# Designing a minibinder against an SseB family protein

A binder at this site has to deal with mixed chemistry. Aromatic and aliphatic groups lie among glutamines, charged side chains and loop backbone, so covering the greasy parts risks taking water away from polar groups that then need new partners. The site belongs to an SseB family protein from Galactobacillus timonensis, and the sequence used may be a single domain of it.

Target sequence: MSEKSIVHEQLKEAAAAFLKDGGQVQYRMLQEEVFHLIQQNAPVLINGIPLPKEDQVDPMGVTGPDGLFYAIIFTSLDDLDDSKQDENPSAVYIRDLIKSMFLNQKCGGIAINYVPNQHTPLIAKQTLLKLFDEALREEKAQSNNQQNRKKRADH

Starting minibinder, 84 residues: MKKLKKGKGWKFEVKREYEGPKLSDFDDEFIDKALEEAFKEAKEIAKEYGLDDSFNNLFVIENFEKNKKGNYVLVIRIFIEVPE

A model of the two together, with the target as the first chain:
């Protein structure tokens, strides 16, 4: 159920648009859709490698042109099936995935919707951390505004 | 700019670096302009080698490095693959 209900159509469309027309605008739109997932702390799909600890997995990935490891996320089970990899679909929260990257010097970031013999959009780890920090700052600002509105309304 | 080799299966790299004393100097407006310049150069190189405007062989990597002077460097790398 949880894996089947995970569908990120806007991210899929942004990734496809970047692969088709590749420019600064499409690249920023791709980042914006990833930012939305970070804001929501949305679950994303990975093709997992089971770990000895219960309910823990490592994501499969690809080597980027910089020689670093990029963990693959998928926007739906159908997209994971199209990857033609050994399948062990797992759902992980995107913030947890990003946190795991911070301590791994060999990790370069994420890749979105890998398909064999096609280019896969990448987002660098430092960009993900910047978006993560921005999401946290906006959460704090929203909490402060709600508190301020409640104080005024209580008068 | 790094020189790229020419031939079958050549890859081109556009690398642009922007140095500054504070990380806060690299706001979204600065990064957007830097990306725009890098993408423009990448597409100009692609045209020079006969690739059409709709090519989808770009990989974009942006990150920050700290150099030995203690300054921050925004590094933008765009990789261009030439079809055989």
């Amino acid at each position: 159920m949880s894996e089947k209900s995970i569908v990120h159509e806007q991210l899929k469309e942004a990734a496809a648009a970047f692969l088709k027309d590749g420019g600064q605008v499409q690249y920023r739109m791709l980042q914006e859709e990833v930012f939305h997932l970070i804001q929501q702390n949305a679950p994303v799909l990975i093709n997992g490698i089971p770990l000895p600890k219960e309910d823990q997995v490592d994501p499969m990935g690809v080597t980027g042109p910089d020689g670093l490891f990029y963990a693959i996320i998928f926007t739906s089970l159908d997209d994971l099936d199209d990857s033609k990899q050994d399948e062990n679909p797992s759902a992980v929260y995107i913030r947890d995935l990003i946190k795991s990257m911070f301590l791994n010097q060999k990790c370069g970031g994420i890749a979105i919707n890998y398909v064999p013999n096609q280019h896969t959009p990448l987002i660098a780890k430092q960009t993900l951390l910047k978006l993560f920090d921005e999401a946290l700052r906006e959460e704090k600002a929203q909490s402060n505004n709600q508190q301020n509105r409640k104080k005024r309304a209580d008068h | 700019m790094k020189k790229l080799k020419k031939g079958k299966g050549w890859k081109f790299e556009v690398k642009r670096e922007y140095e500054g004393p504070k990380l806060s100097d690299f706001d979204d407006e600065f990064i957007d302009k830097a990306l725009e310049e890098a993408f423009k150069e990448a597409k100009e190189i692609a045209k020079e080698y006969g690739l059409d405007d709709s090519f989808n062989n770009l990989f974009v990597i942006e990150n920050f490095e700290k150099n030995k002077k203690g300054n921050y460097v925004l590094v933008i790398r765009i990789f261009i693959e030439v079809p055989e």

All structures and binding outcomes here are computer predictions, with none measured by experiment. Each round is compared with the working design, the best one up to that point. Mutations are always in the binder, and target residues are identified as such.

1. L35V in helix 1 and E62F in strand 3 are together predicted to be harmful. The first shortens an aliphatic side chain, and the second replaces an acid with an aromatic ring. Neither the starting design nor the variant can be placed reliably on the target, so contacts cannot explain the difference. The start remains the working design.

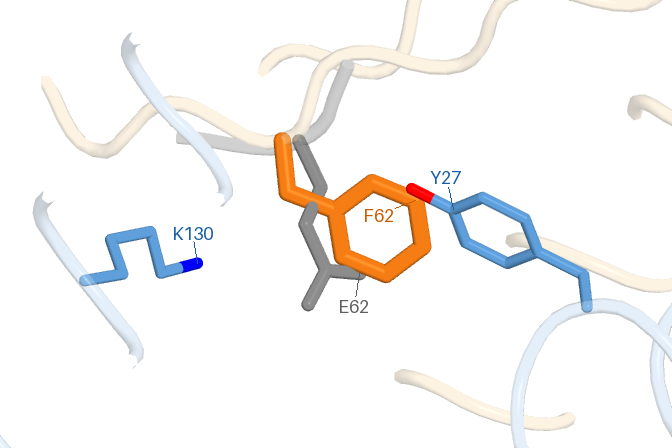
E62F near target Y27 and K130, with the old binder laid onto the new pose, the old side chain in gray, the new one in orange and target residues in blue. These views use one predicted model apiece and draw its polar contacts as dashes; the text goes by what most predictions agree on, which may be fewer bonds.

2. L4K in strand 1 and F64Y in strand 3 are predicted to be helpful as a pair. The binder now takes a definite position, in which Y64 makes a backbone hydrogen bond to target Q126 and K4 has no lasting contact. A backbone bond does not need the new hydroxyl, and K4 could act through the binder's fold, so neither mutation can take the credit alone. Both are carried forward.

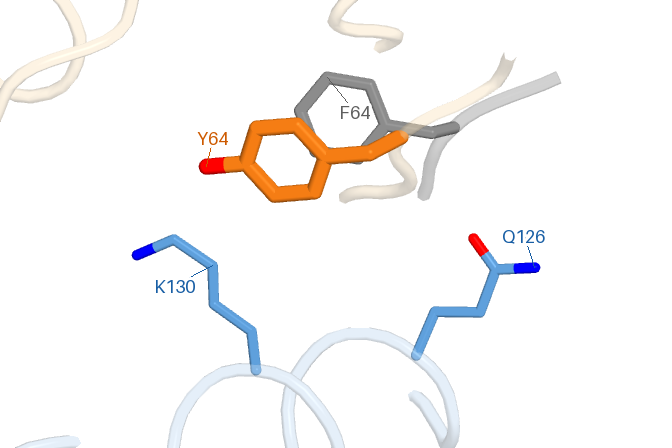
F64Y with target Q126 and K130.

3. The prediction for F39V in helix 1 with L58Y in strand 3 is harmful. In the working design, F39 lies against target F18, G22, G23, Q24 and Y27, while the backbone of L58 hydrogen-bonds to target H119. The variant has no dependable placement. Valine is probably too short to cover the same patch, though the bulkier residue at 58 may also interfere. Neither is kept.

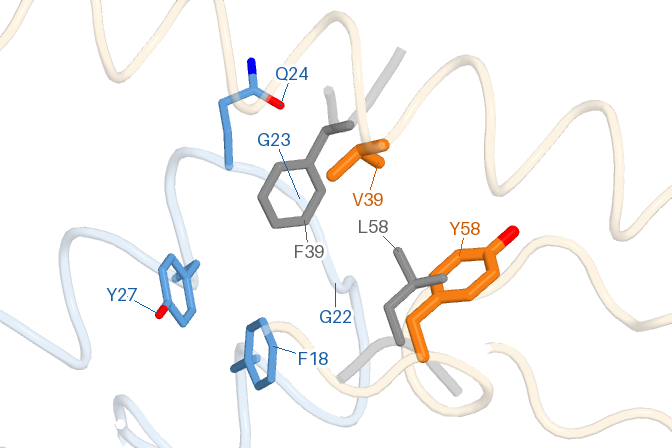
F39V and L58Y with target F18, G22, G23, Q24 and Y27.

4. F59Q, alone in strand 3, is predicted to be helpful. The phenylalanine rests on target P65, H119 and L122. Glutamine retains those neighbours and adds hydrogen bonds to the backbone of target T120 and L122. The likely advantage is that an amide can satisfy main-chain polar groups that a phenyl ring can only cover. Q59 joins the working design.

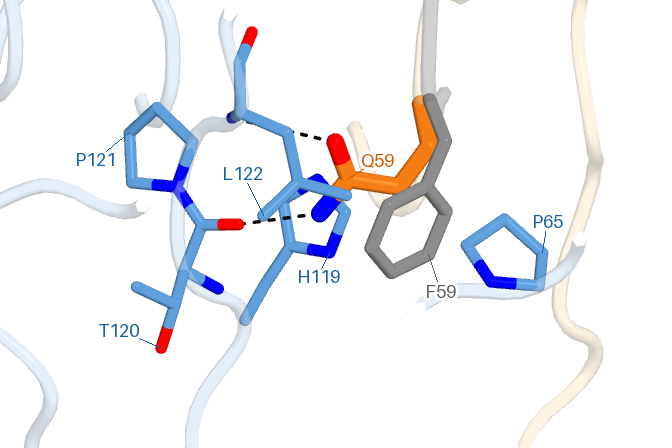
F59Q with target P65, H119, T120, P121 and L122.

5. Combining K43S in helix 1 with N56Q in a loop is predicted to be harmful. Serine gives up the lysine's hydrogen bond to the backbone of target D21. N56 sits against target L19 and bonds to the backbone of target K20, whereas the longer glutamine only grazes them. Elsewhere, binder D28 switches its salt bridge from target R28 to K130, and binder F39 loses target F18. Either lost hydrogen bond could contribute, and both mutations are dropped.

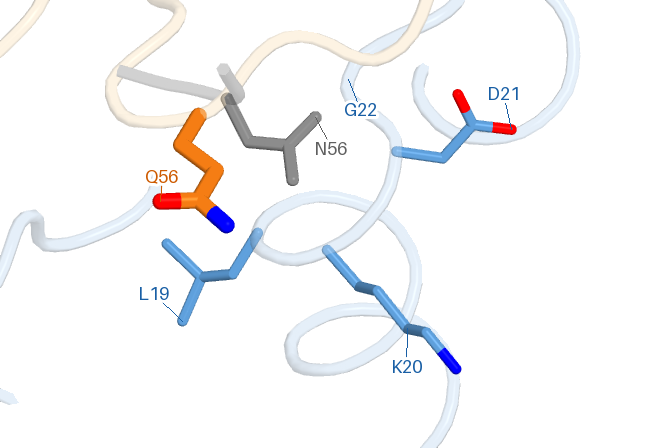
N56Q with target L19, K20, D21 and G22.

6. N57S in a loop and V60I in strand 3 are predicted to be harmful together. Local contacts hardly change: residue 57 still brushes target H119, and residue 60 still meets target Y27. However, the backbone hydrogen bond from binder L58 to target H119 disappears, which suggests a small displacement of the strand. The working design stays as it is.

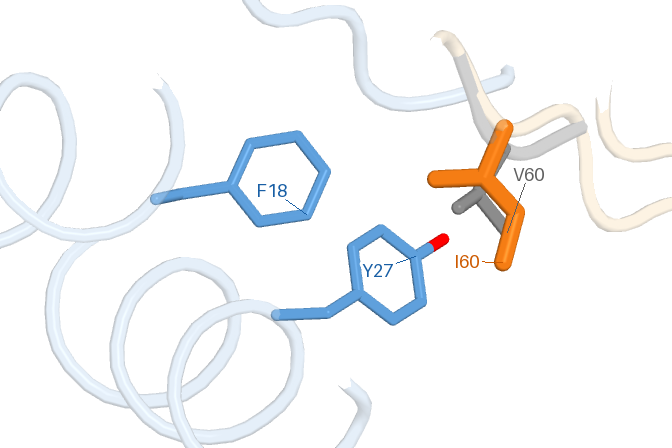
V60I with target F18 and Y27.

7. N56Q returns with E62Y in strand 3, and the pair is predicted to be very harmful. The working design uses N56 at target L19 and K20, and E62 for a hydrogen bond to target Q31. With both replaced, the binder has no reliable position. A large ring may fit poorly at 62, but its effect cannot be separated from that of N56Q. Both are discarded.

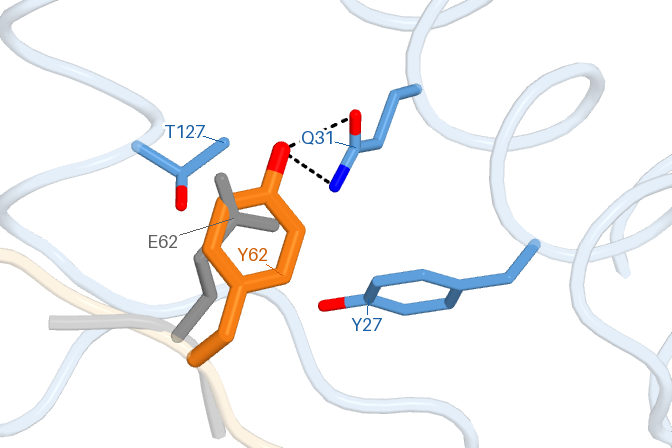
E62Y with target Y27, Q31 and T127.

8. K2V in strand 1 with E62Q in strand 3 is predicted to be very helpful. Residue 2 has no persistent target contact in either form. Q62 preserves the hydrogen bond to target Q31, settles against target Y27 and adds a backbone hydrogen bond to target T127. Binder L23, V60 and N63 gain contact with target K130, F18 and A124 respectively, although Y64 loses its backbone bond to target Q126. A neutral amide is easier to bury than a carboxylate, making Q62 the plausible cause, but a contribution from V2 is not excluded. Both enter the working design.

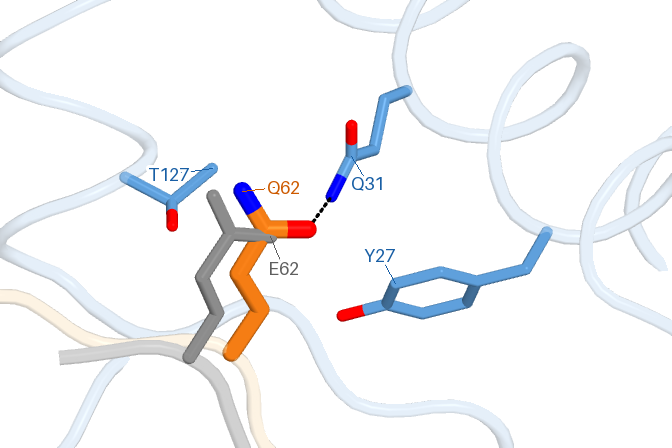
E62Q with target Y27, Q31 and T127.

9. I31V in helix 1 and N63D in strand 3 are predicted to be harmless, with no gain. Valine still reaches target R28. Aspartate stays against target A124 and Q126 but loses the asparagine's hydrogen bond to the Q126 backbone, and binder D28 comes near the like charge of target E134. These changes appear tolerable, but the mutations are not adopted.

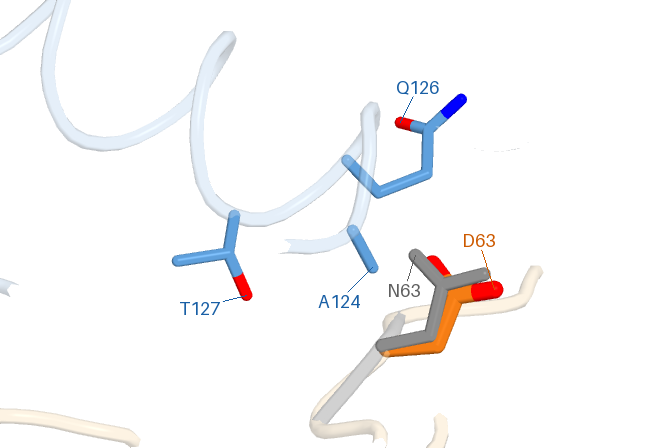
N63D with target A124, Q126 and T127.

10. For F39S in helix 1 with F79Y in strand 4, the predicted effect is very harmful. Serine removes the ring that spans the target patch around G23 and Y27, while tyrosine adds a hydroxyl to a ring touching target P65. The variant cannot be placed with confidence. The resemblance to round 3 points toward position 39, although both rounds include another mutation. Both phenylalanines stay.

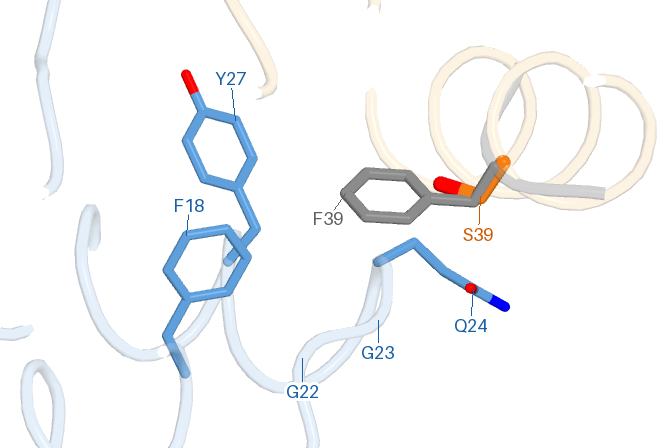
F39S with target F18, G22, G23, Q24 and Y27, the variant being laid onto the earlier design's pose.

11. The loop mutations F55Q and N57S are predicted to be neutral. Residue 55 has no regular target partner before or after, and residue 57 only skims target H119 in either form. N57S is tolerated here, which suggests that V60I is the more damaging part of round 6. Neither mutation is retained.

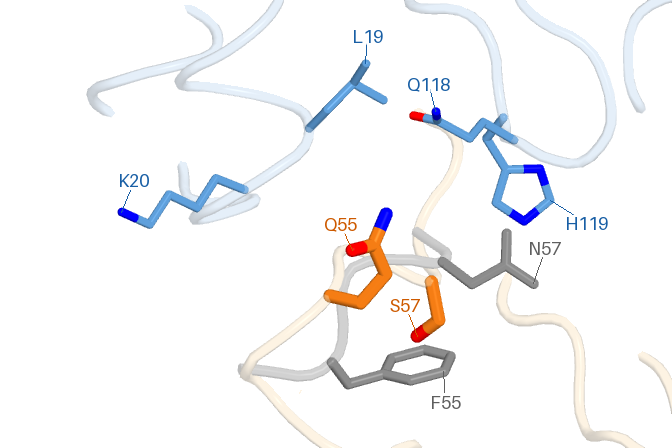
N57S and F55Q with target L19, K20, Q118 and H119.

12. W10P, in a loop, is predicted to be harmless. Proline gives up the tryptophan's contact with target P65, which therefore seems dispensable. Binder Q59 also loses its contact with target L122 and its hydrogen bond to the backbone of target T120, a warning against attributing round 4 to that bond alone. With nothing gained, W10 stays.

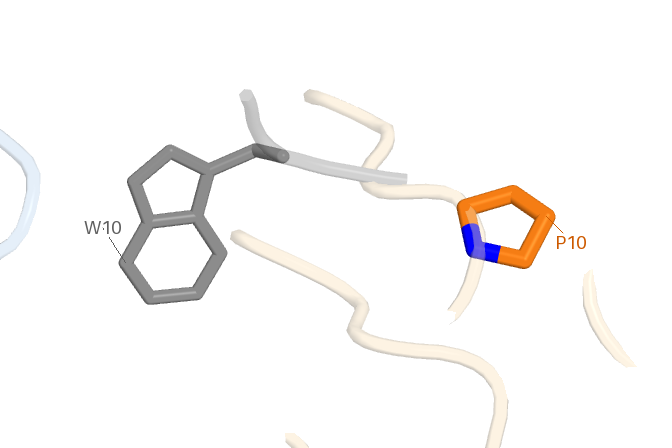
W10P, with the old binder laid onto the new pose and no target residue close enough to draw.

13. D32Y and F39Y, both in helix 1, are predicted to be very harmful. Y32 leans on target R28 but cannot form the aspartate's salt bridge. Y39 keeps target G23 and Q24 while losing F18, G22 and Y27. The binder shifts, and its V60 also parts from target F18. The lost charge pair, a poorly accommodated hydroxyl at 39, or both could be responsible. The pair is rejected.

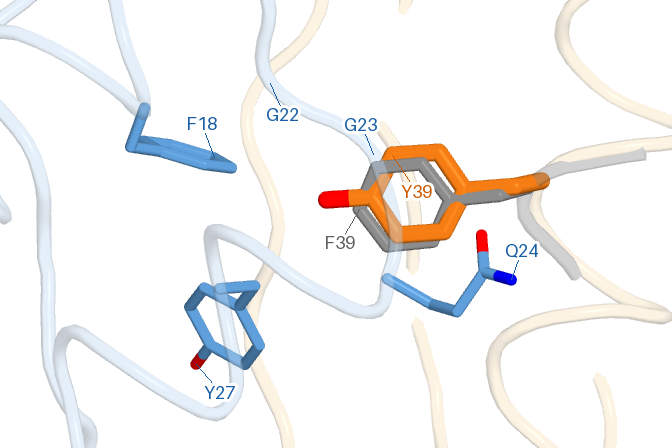
F39Y with target F18, G22, G23, Q24 and Y27.

14. On its own, N63E in strand 3 is predicted to make no real difference. Glutamate loses the asparagine's contacts with target A124 and Q126, including the hydrogen bond, and lies near the negative charge of target D66. These contacts look unfavorable and do not explain the result, but as in round 9, position 63 appears permissive. The working design keeps N63.

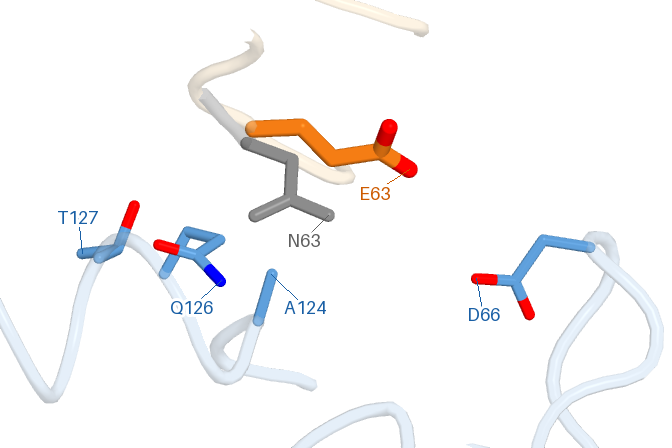
N63E with target D66, A124, Q126 and T127.

15. W10Y in a loop and R77Q in strand 4 are predicted to be harmless, leaving the design about level. Tyrosine does not maintain the contact with target P65, and glutamine loses the arginine's faint contact with target D66. Both positions seem peripheral, and neither mutation is carried forward.

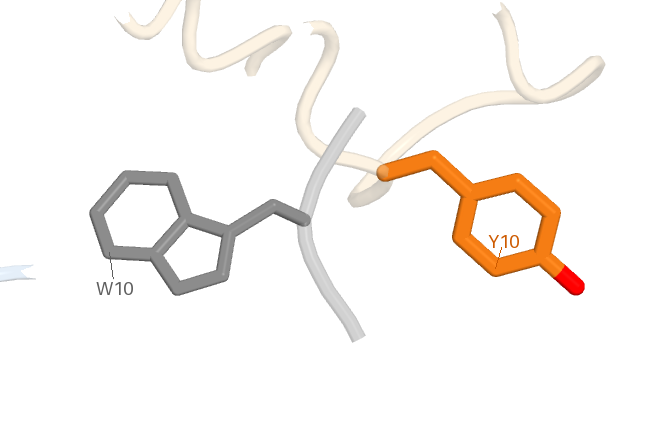
W10Y, with the old binder laid onto the new pose and no target residue near enough to show.

16. Pairing D32Y in helix 1 with Q59M in strand 3 is predicted to be very harmful. Y32 lies against target Q24 and V25, and the salt bridge to target R28 is gone. Methionine retains target P65 and H119 but loses L122 and the hydrogen bond to the T120 backbone. Binder F26 also loses its backbone bond to target K130. Each mutation trades a polar interaction for simple packing, and either could account for the decline. Neither is kept.

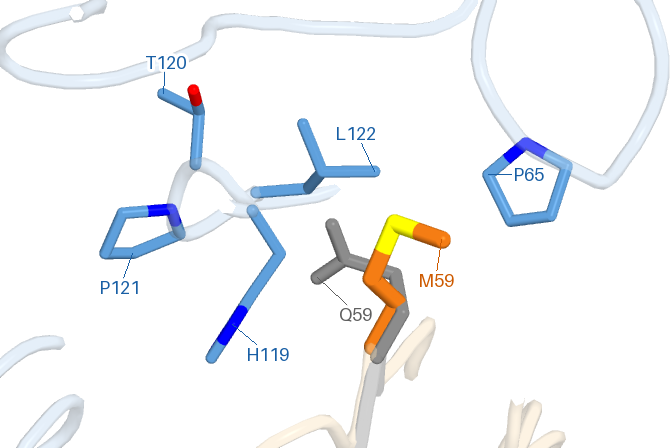
Q59M with target P65, H119, T120, P121 and L122.

17. The single mutation F39M in helix 1 is predicted to be harmful. Methionine reaches target G23, Q24 and Y27 but misses F18 and G22, and binder Q62 loses contact with target Y27. Hydrophobicity alone seems insufficient here. Glycines leave the target backbone accessible, and a broad, flat ring probably covers it better than a flexible chain does. F39 remains.

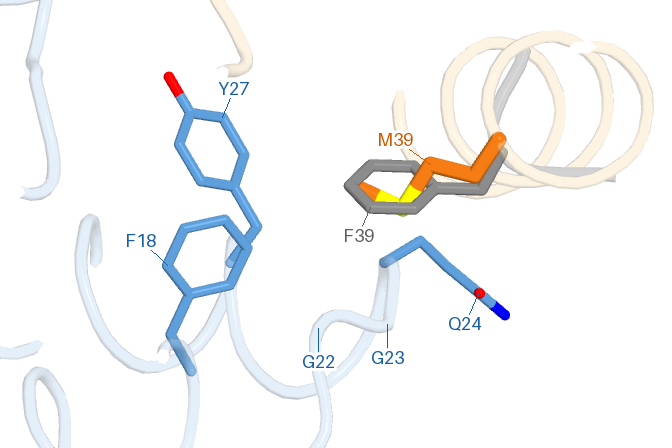
F39M with target F18, G22, G23, Q24 and Y27.

The best design overall is the working design from round 8, carrying K2V, L4K, F59Q, E62Q and F64Y. Its predicted binding is far better than that of the start, and its interface is modelled with confidence.

Final sequence: MVKKKKGKGWKFEVKREYEGPKLSDFDDEFIDKALEEAFKEAKEIAKEYGLDDSFNNLQVIQNYEKNKKGNYVLVIRIFIEVPE

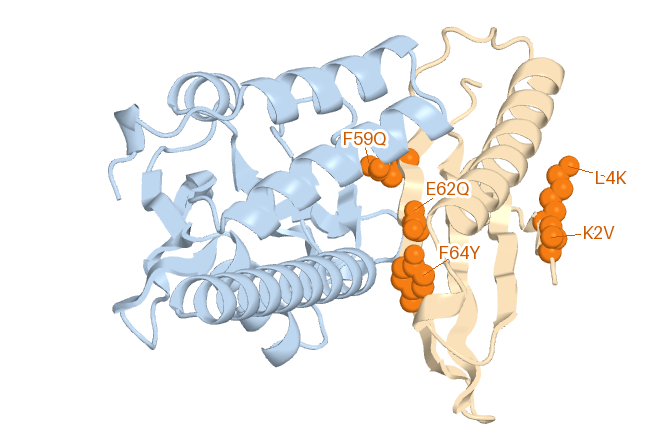
The final complex, with the target in pale blue, the binder in pale orange and side chains that differ from the start as orange spheres.

The predictions favor an interface carried by binder helix 1 and strand 3. On the helix, they prefer phenylalanine at 39, covering target F18, G22, G23, Q24 and Y27. Methionine falls short there, and valine, serine and tyrosine each appear only in losing pairs. Nearby, binder L35 rests on target Y27 and R28, and the acids D28 and D32 form salt bridges with that arginine. Keeping D32 looks prudent, though it is never changed alone.

On the strand, the predictions favor neutral amides that can both pack and hydrogen-bond. The clearest case is Q59 beside target H119, T120 and L122. Q62 beside target Y27 and Q31 is supported as part of a pair, as is Y64, which ends up against target Q126, T127 and K130. Binder V60 meets target F18 and Y27, and N56 bonds to the backbone of target L19.

Besides replacing F39, the mutations to avoid on the evidence of paired changes include tyrosine at 32, glutamine at 56, methionine at 59, isoleucine at 60 and aromatic rings at 62. Binder positions 10, 31, 55, 57, 63 and 77 accept the substitutions tried, with no predicted gain in binding.